Nanobody Substitutions at the Surface of a Jatrophihabitans Anti-Sigma Factor Antagonist

The target is an anti-sigma factor antagonist from Jatrophihabitans, and the binder is a nanobody. The site poses a mixed chemical problem. Target residues Ile62, Ile66, Ile94, Ala95, Leu97 and Val100 offer greasy surface, while Ser59, Thr60, Glu67, Arg69, Asn70 and Glu73 bring polarity and charge. A binder must cover the first group without stranding its own polar groups against it. Every structure and every change in binding described here is a model's reasonable guess, not a laboratory measurement, and whether any of these designs really binds is unknown. Residues are numbered sequentially along each chain.

Target sequence: MSSLSLSARRENGTAVLSLDGELDLATVPALRDTALAELGEPGTATLVLDLARLTFLDSTGIGCWIELRNHAEGAGKELALRAVPAAARRTVTIAGLAPVFGIDAS

Starting nanobody, the first template: QVQLQESGGGLVQPGGSLRLSCAASGSISSDALMGWYRQAPGKQRELVAAIINPPSTYYADSVKGRFTISRDNAKNTVYLQMNSLKPEDTAVYYCTAFEGFFAEQYWGQGTQVTVSS

Predicted structure:
């Protein structure tokens, strides 16, 4: 069974949500609910997903990131990805979404 | 193994509309990311629209409000409704599908859309 641990910290207008583990169909609901709650905070301007410990990503996880990006944009806020591991970067690049998330395709 | 076949391209006047279809042969997950890319002569291929499950859709800024992507999982088909077409939309449009971590991205052969008076 896949697992994902989420931890959050806040600094000024930025919420940082660290993902540890696997992002797939089974774990997407936890990320979505937590991230939407952070984006809903009036003081939050930017939600950063810290991917340093992400070990698995599939199309359902990418869909979640698209949903969160769209939600942030609609609320006048920003979604950013940080510390993107090489495997996740390659997956996003193969999916053709590197420009969507501001990720260098090189 | 999945094969994608685009249809619906053609020549259209500025302001006109086209509906592109992409039928997938073989089994593809309802959670697969599907999308449309386009490539104009001398330019890099660019993502136009993508869909996983509503509301998980993406549109390039250049097509927002004019193009709509949709998906019929029962028919294994994704659509791109293109309205208010401009000469700048002239390109070969490719259907694509992507499943899972490290999964191959499947590509169609492309369909030409030409917007000219």
């Amino acid at each position: 069974m896949s697992s994902l641990s989420l931890s959050a910290r806040r600094e000024n207008g930025t919420a940082v949500l660290s993902l540890d583990g696997e992002l797939d169909l089974a774990t997407v609901p936890a990320l979505r609910d937590t991230a939407l709650a952070e984006l809903g905070e009036p003081g939050t301007a930017t939600l950063v997903l810290d991917l340093a410990r992400l070990t698995f990503l599939d199309s359902t996880g990418i869909g979640c990131w698209i949903e969160l990006r769209n939600h942030a944009e609609g609320a006048g806020k920003e979604l950013a990805l940080r510390a993107v591991p090489a495997a996740a970067r390659r997956t996003v690049t193969i999916a053709g979404l590197a420009p969507v998330f501001g990720i260098d395709a090189s | 193994q999945v094969q994608l076949q685009e249809s619906g391209g053609g020549l259209v006047q500025p302001g006109g509309s086209l509906r592109l279809s992409c039928a997938a042969s073989g089994s593809i997950s309802s959670d697969a990311l599907m999308g449309w890319y386009r490539q104009a002569p001398g330019k890099q291929r660019e993502l136009v629209a993508a869909i996983i499950n509503p509301p998980s859709t993406y549109y390039a800024d250049s097509v927002k409000g004019r193009f709509t992507i949709s998906r019929d999982n029962a028919k294994n088909t994704v659509y791109l409704q293109m309205n208010s077409l401009k000469p700048e939309d002239t390109a070969v449009y490719y259907c694509t599908a992507f499943e899972g971590f490290f999964a191959e991205q499947y590509w169609g052969q492309g369909t030409q859309v030409t917007v000219s008076s």

1. Up, down, or flat: binding after methionine in place of Tyr58 (CDR2) together with arginine in place of Phe98 (CDR3)?
Prediction: Down, by a wide margin; the template stands. In the template, Tyr58 packs on the target's Val100, and Phe98 packs on Ile62, Thr91, Ile94 and Ala95. For the mutant, the model finds no dependable placement, so no new contacts can be read. A positive charge is probably a poor replacement for an aromatic ring on such greasy surface, though the pair is not separated here.

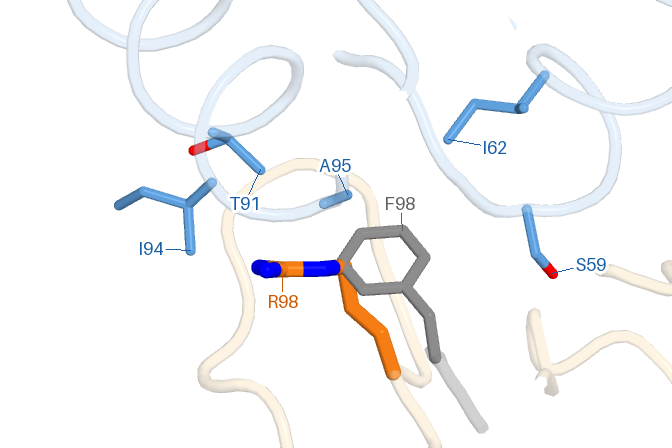
Close-up of arginine in place of Phe98, with the old side chain gray, the new one orange, and target residues Ser59, Ile62, Thr91, Ile94 and Ala95 blue. Dashes in these pictures mark polar contacts in a single prediction; the discussion ignores those that don't recur across predictions.

2. For the mutant with valine in place of Ser56 (CDR2) and threonine in place of Phe102 (CDR3), indicate the direction of any change in binding to the target.
Prediction: Upward; binding improves, and both substitutions enter the template. Ser56 uses its side chain to hydrogen-bond to the backbone of the target's Gly63 and also packs there. Val56 instead packs on Ile66 and Glu67. Phe102 has only slight contact with Ala87, Arg90 and Thr91, and Thr102 has no lasting contact. Phe101 also loses its packing on Leu57, and the binder's Asp61 now sits near the like-charged Glu73. Greasy contact with Ile66 may outweigh these losses, but the two substitutions are not tested apart.

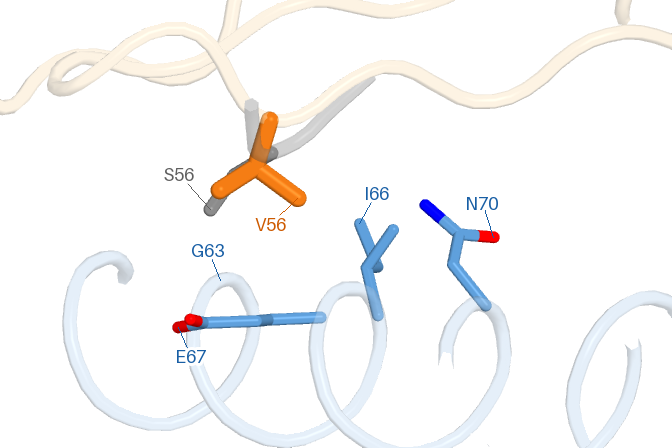
Close-up of valine in place of Ser56, with target residues Gly63, Ile66, Glu67 and Asn70.

3. Determine whether the mutant with leucine in place of Phe98 (CDR3) retains, exceeds, or falls short of the binding of the template.
Prediction: It falls short, and the template is kept. Phe98 now packs on the target's Ser59, Thr91, Ile94 and Ala95. Leu98 makes only light contact with Ile62, Thr91 and Ala95, and the binder's Leu33 loses its packing on Leu97. Leucine is greasy too, so the likely shortfall is in size or aromatic character rather than polarity.

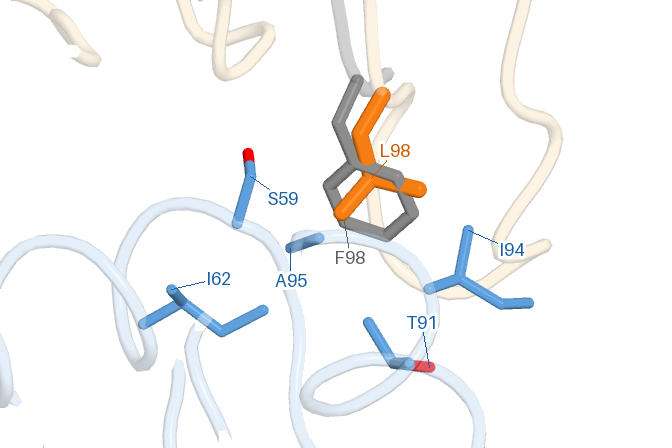
Close-up of leucine in place of Phe98, with target residues Ser59, Ile62, Thr91, Ile94 and Ala95.

4. Up, down, or flat: binding after isoleucine in place of both Asp31 and Leu33 (CDR1), plus leucine in place of Phe98 (CDR3)?
Prediction: Down, and steeply; the template is unchanged. Three contacts are put at risk: Asp31 bonds through its backbone to the target's Ser59 and packs on Thr60, Leu33 packs on Leu97, and Phe98 covers Ser59, Thr91, Ile94 and Ala95. The model cannot place the mutant reliably. Leucine at 98 is already predicted to weaken binding by itself, but the share owed to either isoleucine cannot be told.

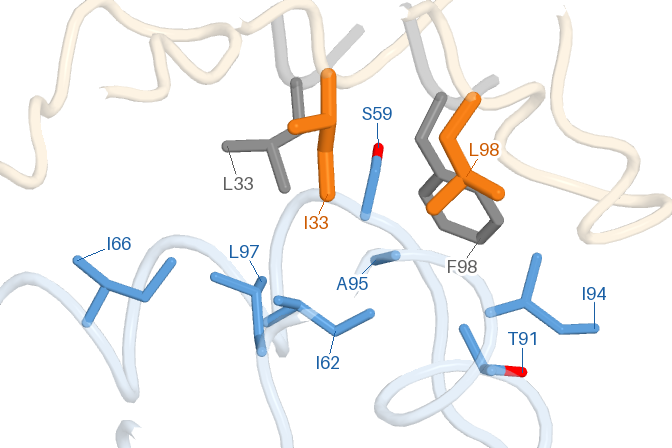
Close-up of leucine in place of Phe98 and isoleucine in place of Leu33, with target residues Ser59, Ile62, Ile66, Thr91, Ile94, Ala95 and Leu97.

5. For the mutant with leucine in place of Phe98 and tryptophan in place of Gln105 (both CDR3), indicate the direction of any change in binding to the target.
Prediction: Downward; binding deteriorates, and the template remains. Gln105 only grazes the target's Ile94 and Ala95, whereas Trp105 packs on Ile94. Leu98, however, keeps only the packing on Ala95 from Phe98's wider set, and Leu33 again loses Leu97. Asp61 also moves out of reach of Glu73, relieving a like-charge approach. The gains at 105 apparently do not make up for a smaller side chain at 98.

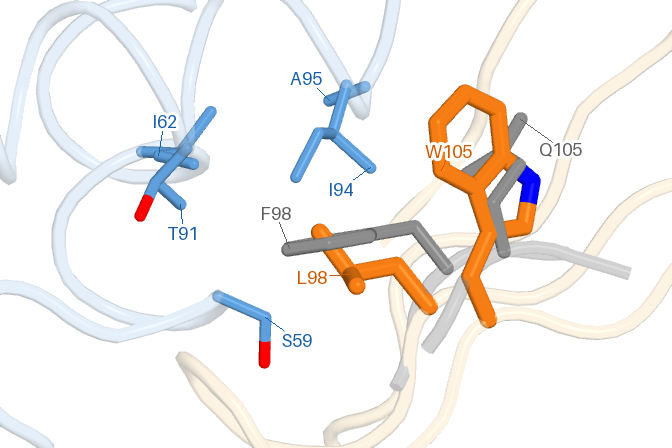
Close-up of leucine in place of Phe98 and tryptophan in place of Gln105, with target residues Ser59, Ile62, Thr91, Ile94 and Ala95.

6. Determine whether the mutant with valine in place of Thr57 (CDR2) retains, exceeds, or falls short of the binding of the template.
Prediction: It falls short, so Thr57 stays. The residue's one listed contact is a hydrogen bond from its backbone to the target's Asn70, and Val57 keeps it. The contacts therefore do not explain the loss. Valine does remove a hydroxyl group, but nothing in the model shows that group touching the target.

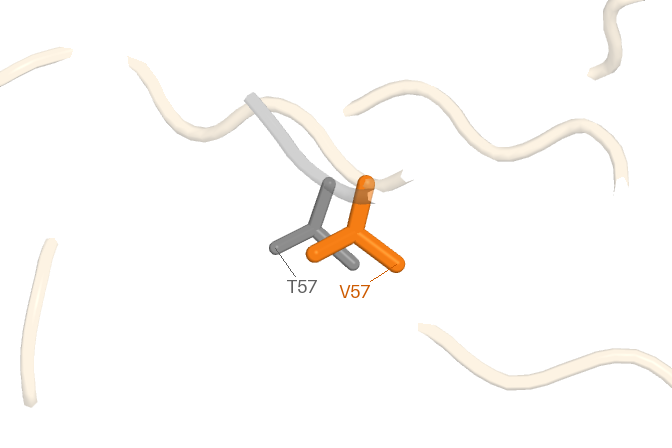
Close-up of valine in place of Thr57.

7. Up, down, or flat: binding after tryptophan in place of Thr57 and leucine in place of Tyr58 (both CDR2)?
Prediction: Down; neither substitution is adopted. The backbone bond from position 57 to the target's Asn70 again survives. Tyr58 packs on Arg69 and Val100, while Leu58 packs on Ile66 and Val100, exchanging a polar neighbor for a greasy one. Losing the larger aromatic side chain beside Arg69 may contribute, but the pair leaves the blame undivided.

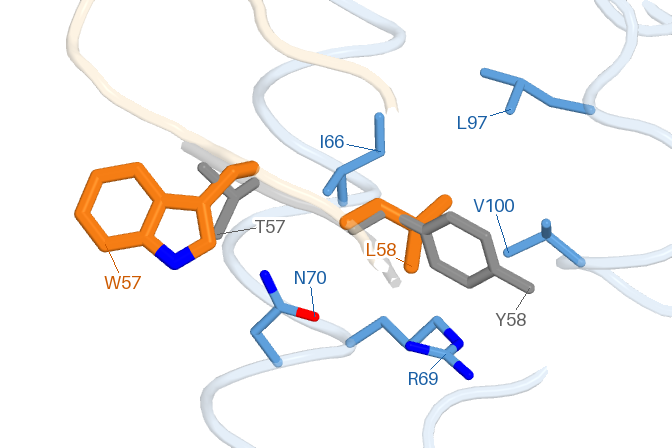
Close-up of leucine in place of Tyr58 and tryptophan in place of Thr57, with target residues Ile66, Arg69, Asn70, Leu97 and Val100.

8. For the mutant with asparagine in place of Leu33 (CDR1), isoleucine in place of Val56 (CDR2) and serine in place of Gly100 (CDR3), indicate the direction of any change in binding to the target.
Prediction: Sharply downward; the template holds. Before the change, Leu33 packs on the target's Leu97, Val56 packs on Ile66 and Glu67, and Gly100 lies lightly against Asp58 and Ser59. Afterward no trustworthy pose emerges. Polar asparagine facing Leu97 is a plausible weak point, since the valine-to-isoleucine change stays greasy, but the three are never separated.

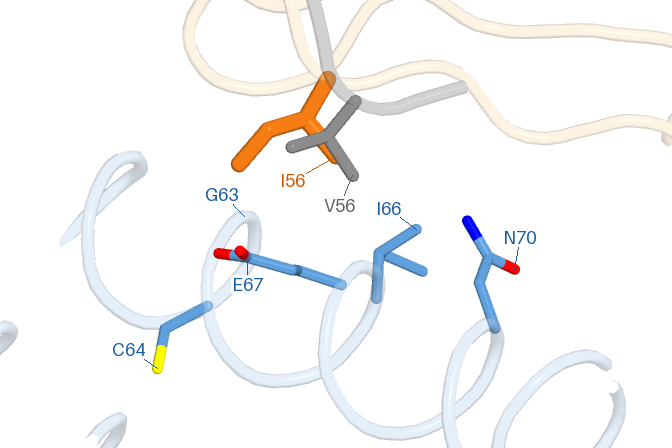
Close-up of isoleucine in place of Val56, with target residues Gly63, Cys64, Ile66, Glu67 and Asn70.

9. Determine whether the mutant with glutamine in place of Ile52, methionine in place of Val56 (both CDR2) and tyrosine in place of Gln105 (CDR3) retains, exceeds, or falls short of the binding of the template.
Prediction: It falls far short, and the template carries on. Ile52 packs on the target's Ser59 and Gly63, Val56 on Ile66 and Glu67, and Gln105 makes slight contact with Ile94 and Ala95. The mutant yields no placement worth interpreting. Glutamine trades a greasy side chain for a polar one, which may hurt at 52, yet the result belongs to all three substitutions.

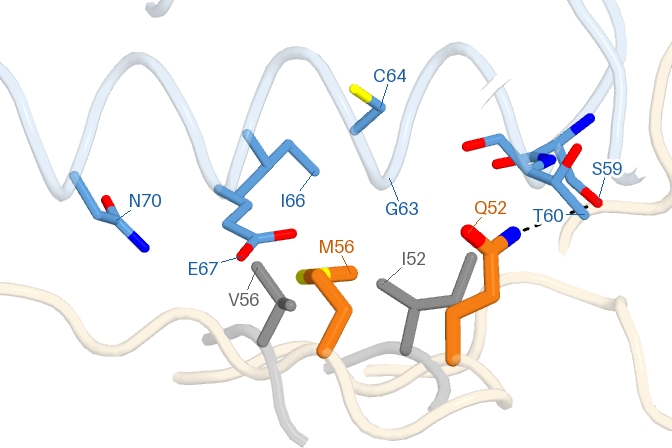
Close-up of glutamine in place of Ile52 and methionine in place of Val56, with target residues Ser59, Thr60, Gly63, Cys64, Ile66, Glu67 and Asn70.

10. Up, down, or flat: binding after methionine in place of Asp31 (CDR1), proline in place of Tyr58 (CDR2) and serine in place of Gly100 (CDR3)?
Prediction: Down, and far down; the template is retained. Asp31 supplies a backbone hydrogen bond to the target's Ser59 and packing on Thr60, Tyr58 packs on Arg69 and Val100, and Gly100 touches Asp58 and Ser59 lightly. The model's pose for the mutant is too uncertain to read. Proline cannot offer tyrosine's aromatic ring and may also stiffen the loop, though its share is unknown.

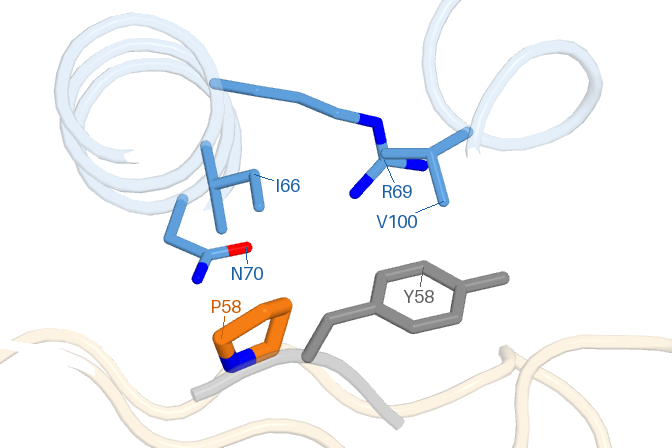
Close-up of proline in place of Tyr58, with target residues Ile66, Arg69, Asn70 and Val100.

11. For the mutant with glutamine in place of Phe98 (CDR3), indicate the direction of any change in binding to the target.
Prediction: Strongly downward; Phe98 is kept. This substitution stands alone, so the result belongs to it. Phe98 packs on the target's Ser59, Thr91, Ile94 and Ala95, and with Gln98 the model no longer commits to a pose. An uncharged polar side chain is probably costly to bury against Ile94 and Ala95.

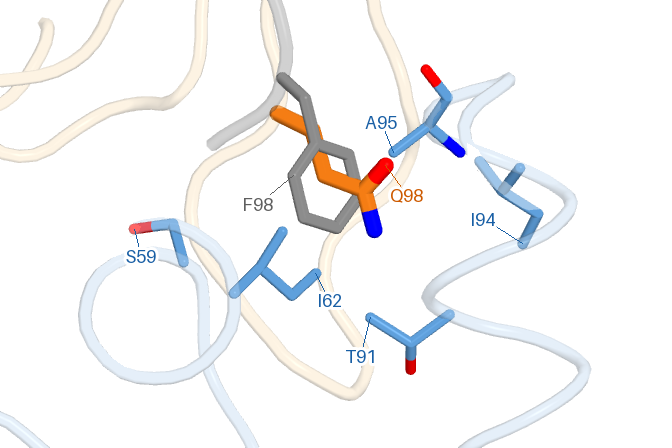
Close-up of glutamine in place of Phe98, with target residues Ser59, Ile62, Thr91, Ile94 and Ala95.

12. Determine whether the mutant with methionine in place of Gln105 (CDR3) retains, exceeds, or falls short of the binding of the template.
Prediction: It exceeds it, and Met105 joins the template. Gln105 merely grazes the target's Ile94 and Ala95; Met105 packs on both. The exchange has a price, as the framework residue Tyr37 loses its side-chain hydrogen bond to the backbone of Gly96 and its packing there. A greasy, flexible side chain likely suits this greasy pair better than an amide does.

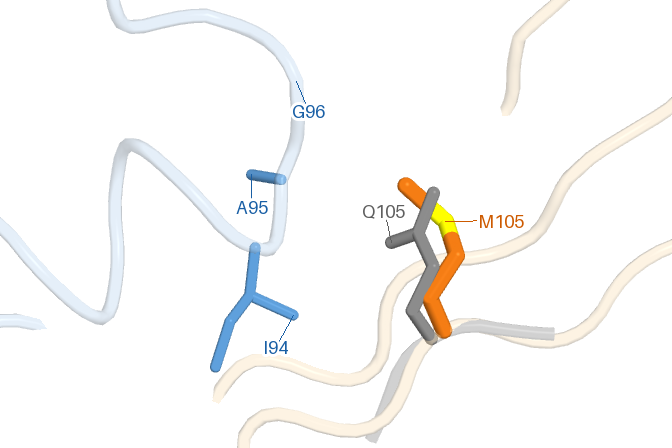
Close-up of methionine in place of Gln105, with target residues Ile94, Ala95 and Gly96.

13. Up, down, or flat: binding after leucine in place of Asp31 (CDR1), phenylalanine in place of Ile52 (CDR2) and lysine in place of Met105 (CDR3)?
Prediction: Up; all three substitutions enter the template. Leu31 keeps the backbone bond to the target's Ser59 and the packing on Thr60, and adds Leu25. Phe52 gives up Ser59 but packs on Ile62, Gly63 and Ile66. Lys105 gives up Ala95, keeps Ile94, and hydrogen-bonds through its side chain to that residue's backbone. Leu33 now packs on Ala95 and Tyr58 on Leu97, while Phe98 loses Ser59. Broader greasy contact is a reasonable explanation, but no single substitution earns the credit.

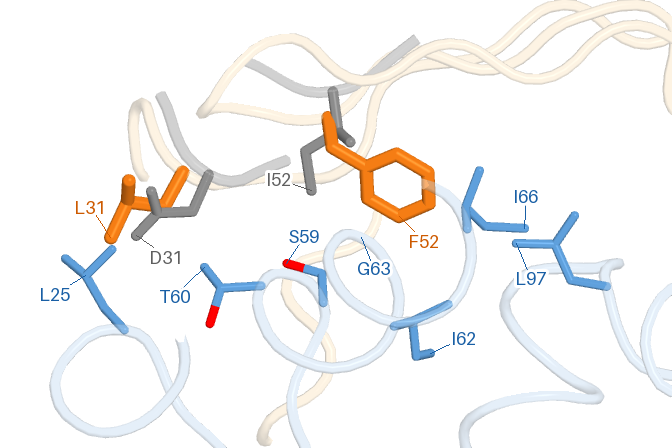
Close-up of phenylalanine in place of Ile52 and leucine in place of Asp31, with target residues Leu25, Ser59, Thr60, Ile62, Gly63, Ile66 and Leu97.

14. For the mutant with valine in place of Leu33 (CDR1) and isoleucine in place of Phe98 (CDR3), indicate the direction of any change in binding to the target.
Prediction: Downward; binding deteriorates and the template stays. Leu33 packs on the target's Ala95, but Val33 only brushes Ser59. Phe98 packs on Thr91, Ile94 and Ala95, and Ile98 drops Thr91. Leu31 loses Leu25, Thr60 and its bond to Ser59. Tyr58 gains Ile66, while Asp61 again nears Glu73. Two smaller side chains probably fill the site less well.

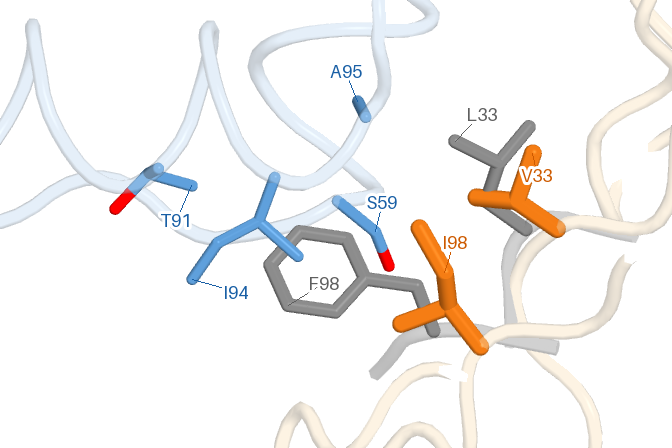
Close-up of isoleucine in place of Phe98 and valine in place of Leu33, with target residues Ser59, Thr91, Ile94 and Ala95.

15. Determine whether the mutant with leucine in place of Phe98 (CDR3), now in the updated template, retains, exceeds, or falls short of the binding of that template.
Prediction: It falls short; Phe98 remains. Leu98 keeps packing on the target's Ile94 but loses Thr91 and Ala95. Leu31 loses all its listed contacts, with Leu25, Ser59 and Thr60, while Phe101 gains packing on Asp58. As in the earlier template, the smaller, non-aromatic side chain seems not to replace phenylalanine.

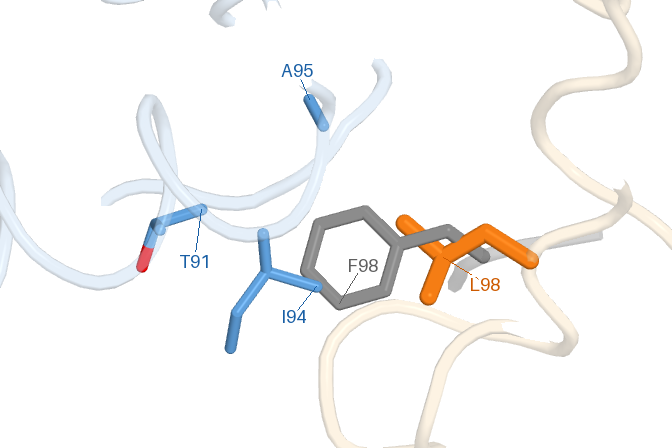
Close-up of leucine in place of Phe98, with target residues Thr91, Ile94 and Ala95.

16. Up, down, or flat: binding after glycine in place of Pro55 (CDR2) and leucine in place of Phe98 (CDR3)?
Prediction: Down; the template is unchanged. Position 55 has no lasting target contact before or after. Leu98 holds Ile94 and Ala95 but not Thr91. The loss fits leucine's record at 98, and whether glycine adds to it, perhaps by loosening the loop, cannot be told.

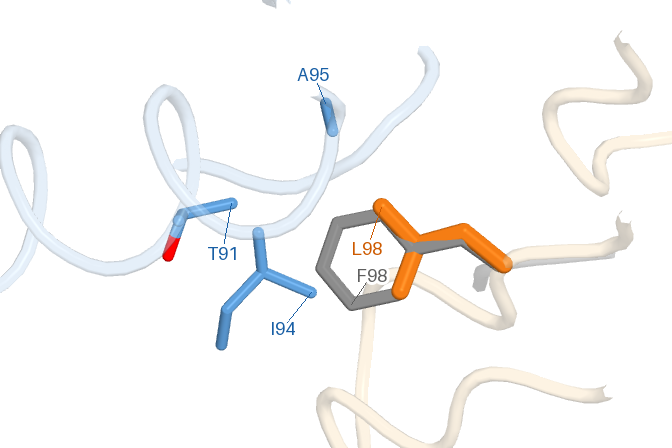
Close-up of leucine in place of Phe98 in the mutant that also carries glycine in place of Pro55, with target residues Thr91, Ile94 and Ala95.

17. For the mutant with isoleucine in place of Leu33 (CDR1), indicate the direction of any change in binding to the target.
Prediction: No directional change; binding is about level, and the template keeps Leu33. Leu33 packs on the target's Ala95, whereas Ile33 packs on Ser59, and Leu31 loses its packing on Leu25. The two side chains are equally greasy and alike in size, which may be why the shift costs so little.

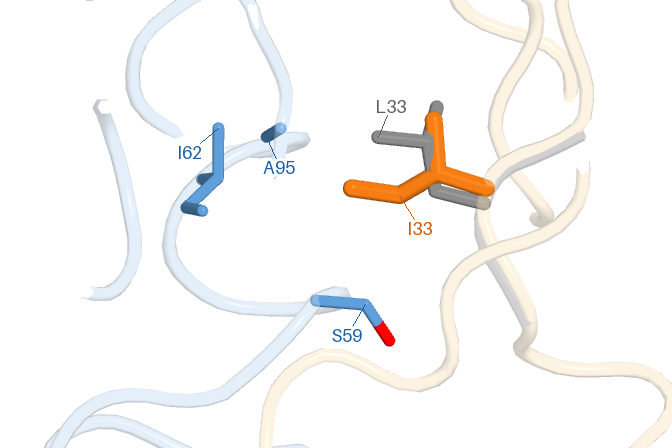
Close-up of isoleucine in place of Leu33, with target residues Ser59, Ile62 and Ala95.

18. Determine whether the mutant with isoleucine in place of Glu99 (CDR3) retains, exceeds, or falls short of the binding of the template.
Prediction: It falls short, and Glu99 stays. Glu99 holds the target's Ser59 through backbone hydrogen bonding, and Ile99 has no lasting contact with the target. Since the lost bonding belongs to the backbone, the side chain's influence is probably indirect.

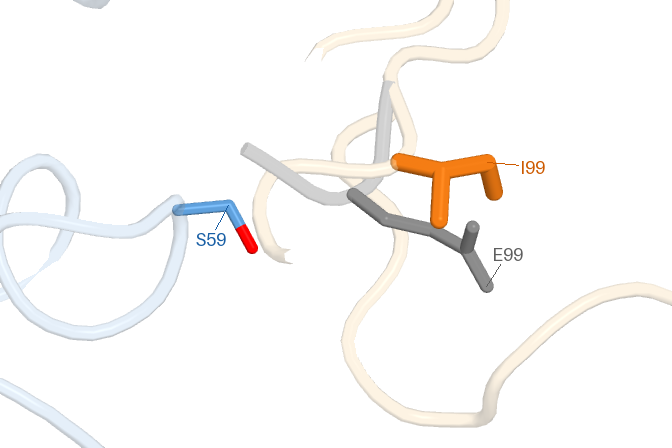
Close-up of isoleucine in place of Glu99, with target residue Ser59.

19. Up, down, or flat: binding after tyrosine in place of Gly100 (CDR3)?
Prediction: Down, by a large step; Gly100 is kept. Gly100 only skims the target's Leu57, Asp58, Ser59 and Thr91. Tyr100 gains much on paper, with side-chain hydrogen bonding to the backbone of Leu57 and Asp58 and packing on Asp58, Ser59 and Thr91. Yet Leu31 loses Leu25, Ser59 and Thr60, and Asp61 nears Glu73. The bulk of tyrosine probably disturbs neighboring contacts more than its own repay.

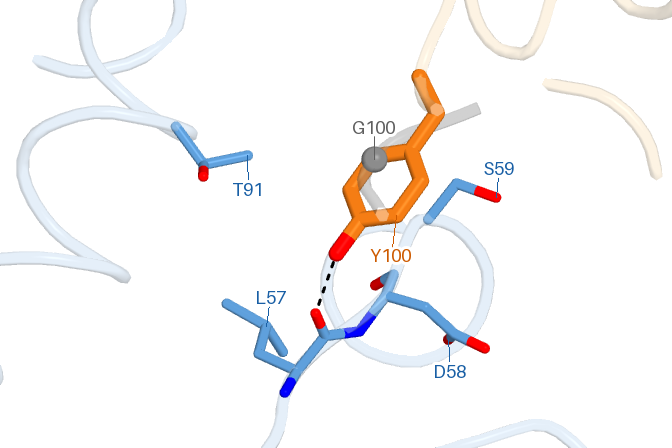
Close-up of tyrosine in place of Gly100, with target residues Leu57, Asp58, Ser59 and Thr91.

The best design is therefore the template from paragraph 13, which differs from the start by leucine in place of Asp31, phenylalanine in place of Ile52, valine in place of Ser56, threonine in place of Phe102 and lysine in place of Gln105. It is predicted to bind far better than the starting nanobody.

Final nanobody: QVQLQESGGGLVQPGGSLRLSCAASGSISSLALMGWYRQAPGKQRELVAAIFNPPVTYYADSVKGRFTISRDNAKNTVYLQMNSLKPEDTAVYYCTAFEGFTAEKYWGQGTQVTVSS

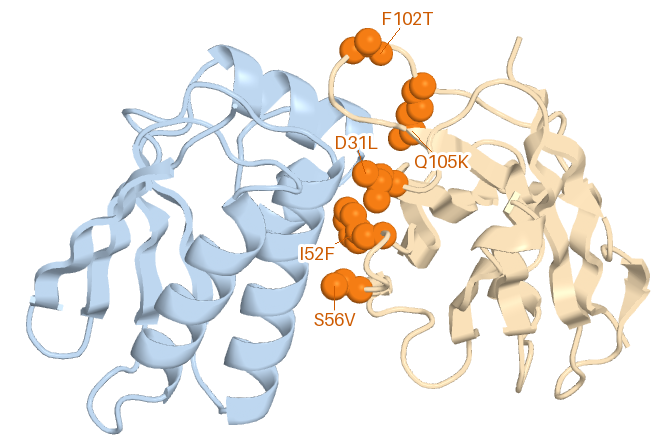
The whole final complex, with the target pale blue, the binder pale orange, and the side chains that differ from the start shown as orange spheres.

What does this target want from a binder? The predictions favor a large aromatic side chain at binder position 98, against Thr91, Ile94 and Ala95. Leucine falls short there in both templates, glutamine alone falls much further, and isoleucine and arginine appear only in weaker combinations. Position 33 favors a greasy side chain, with leucine and isoleucine about equal; valine and asparagine lose ground only in company, so their own effects stay open.

At position 105, methionine beats glutamine when tested alone. Lysine, which can both pack on Ile94 and bond to its backbone, is in the best design but arrived with two other changes. Greasy residues at 31, 52 and 56 also look favorable, over Leu25 and Thr60, over Ile62 and Ile66, and over Ile66 and Glu67 respectively. Each came with partners, so that advice is provisional. Tyrosine at 58 is best left alone for now, since each of its replacements was tried only in a weaker combination.

The predictions also favor keeping Thr57, for reasons the contacts do not reveal, Glu99, whose backbone holds Ser59, and a small glycine at 100. What to avoid is polarity or charge in place of Phe98, bulk at 100, and the assumption that more contacts at one residue must mean better binding overall.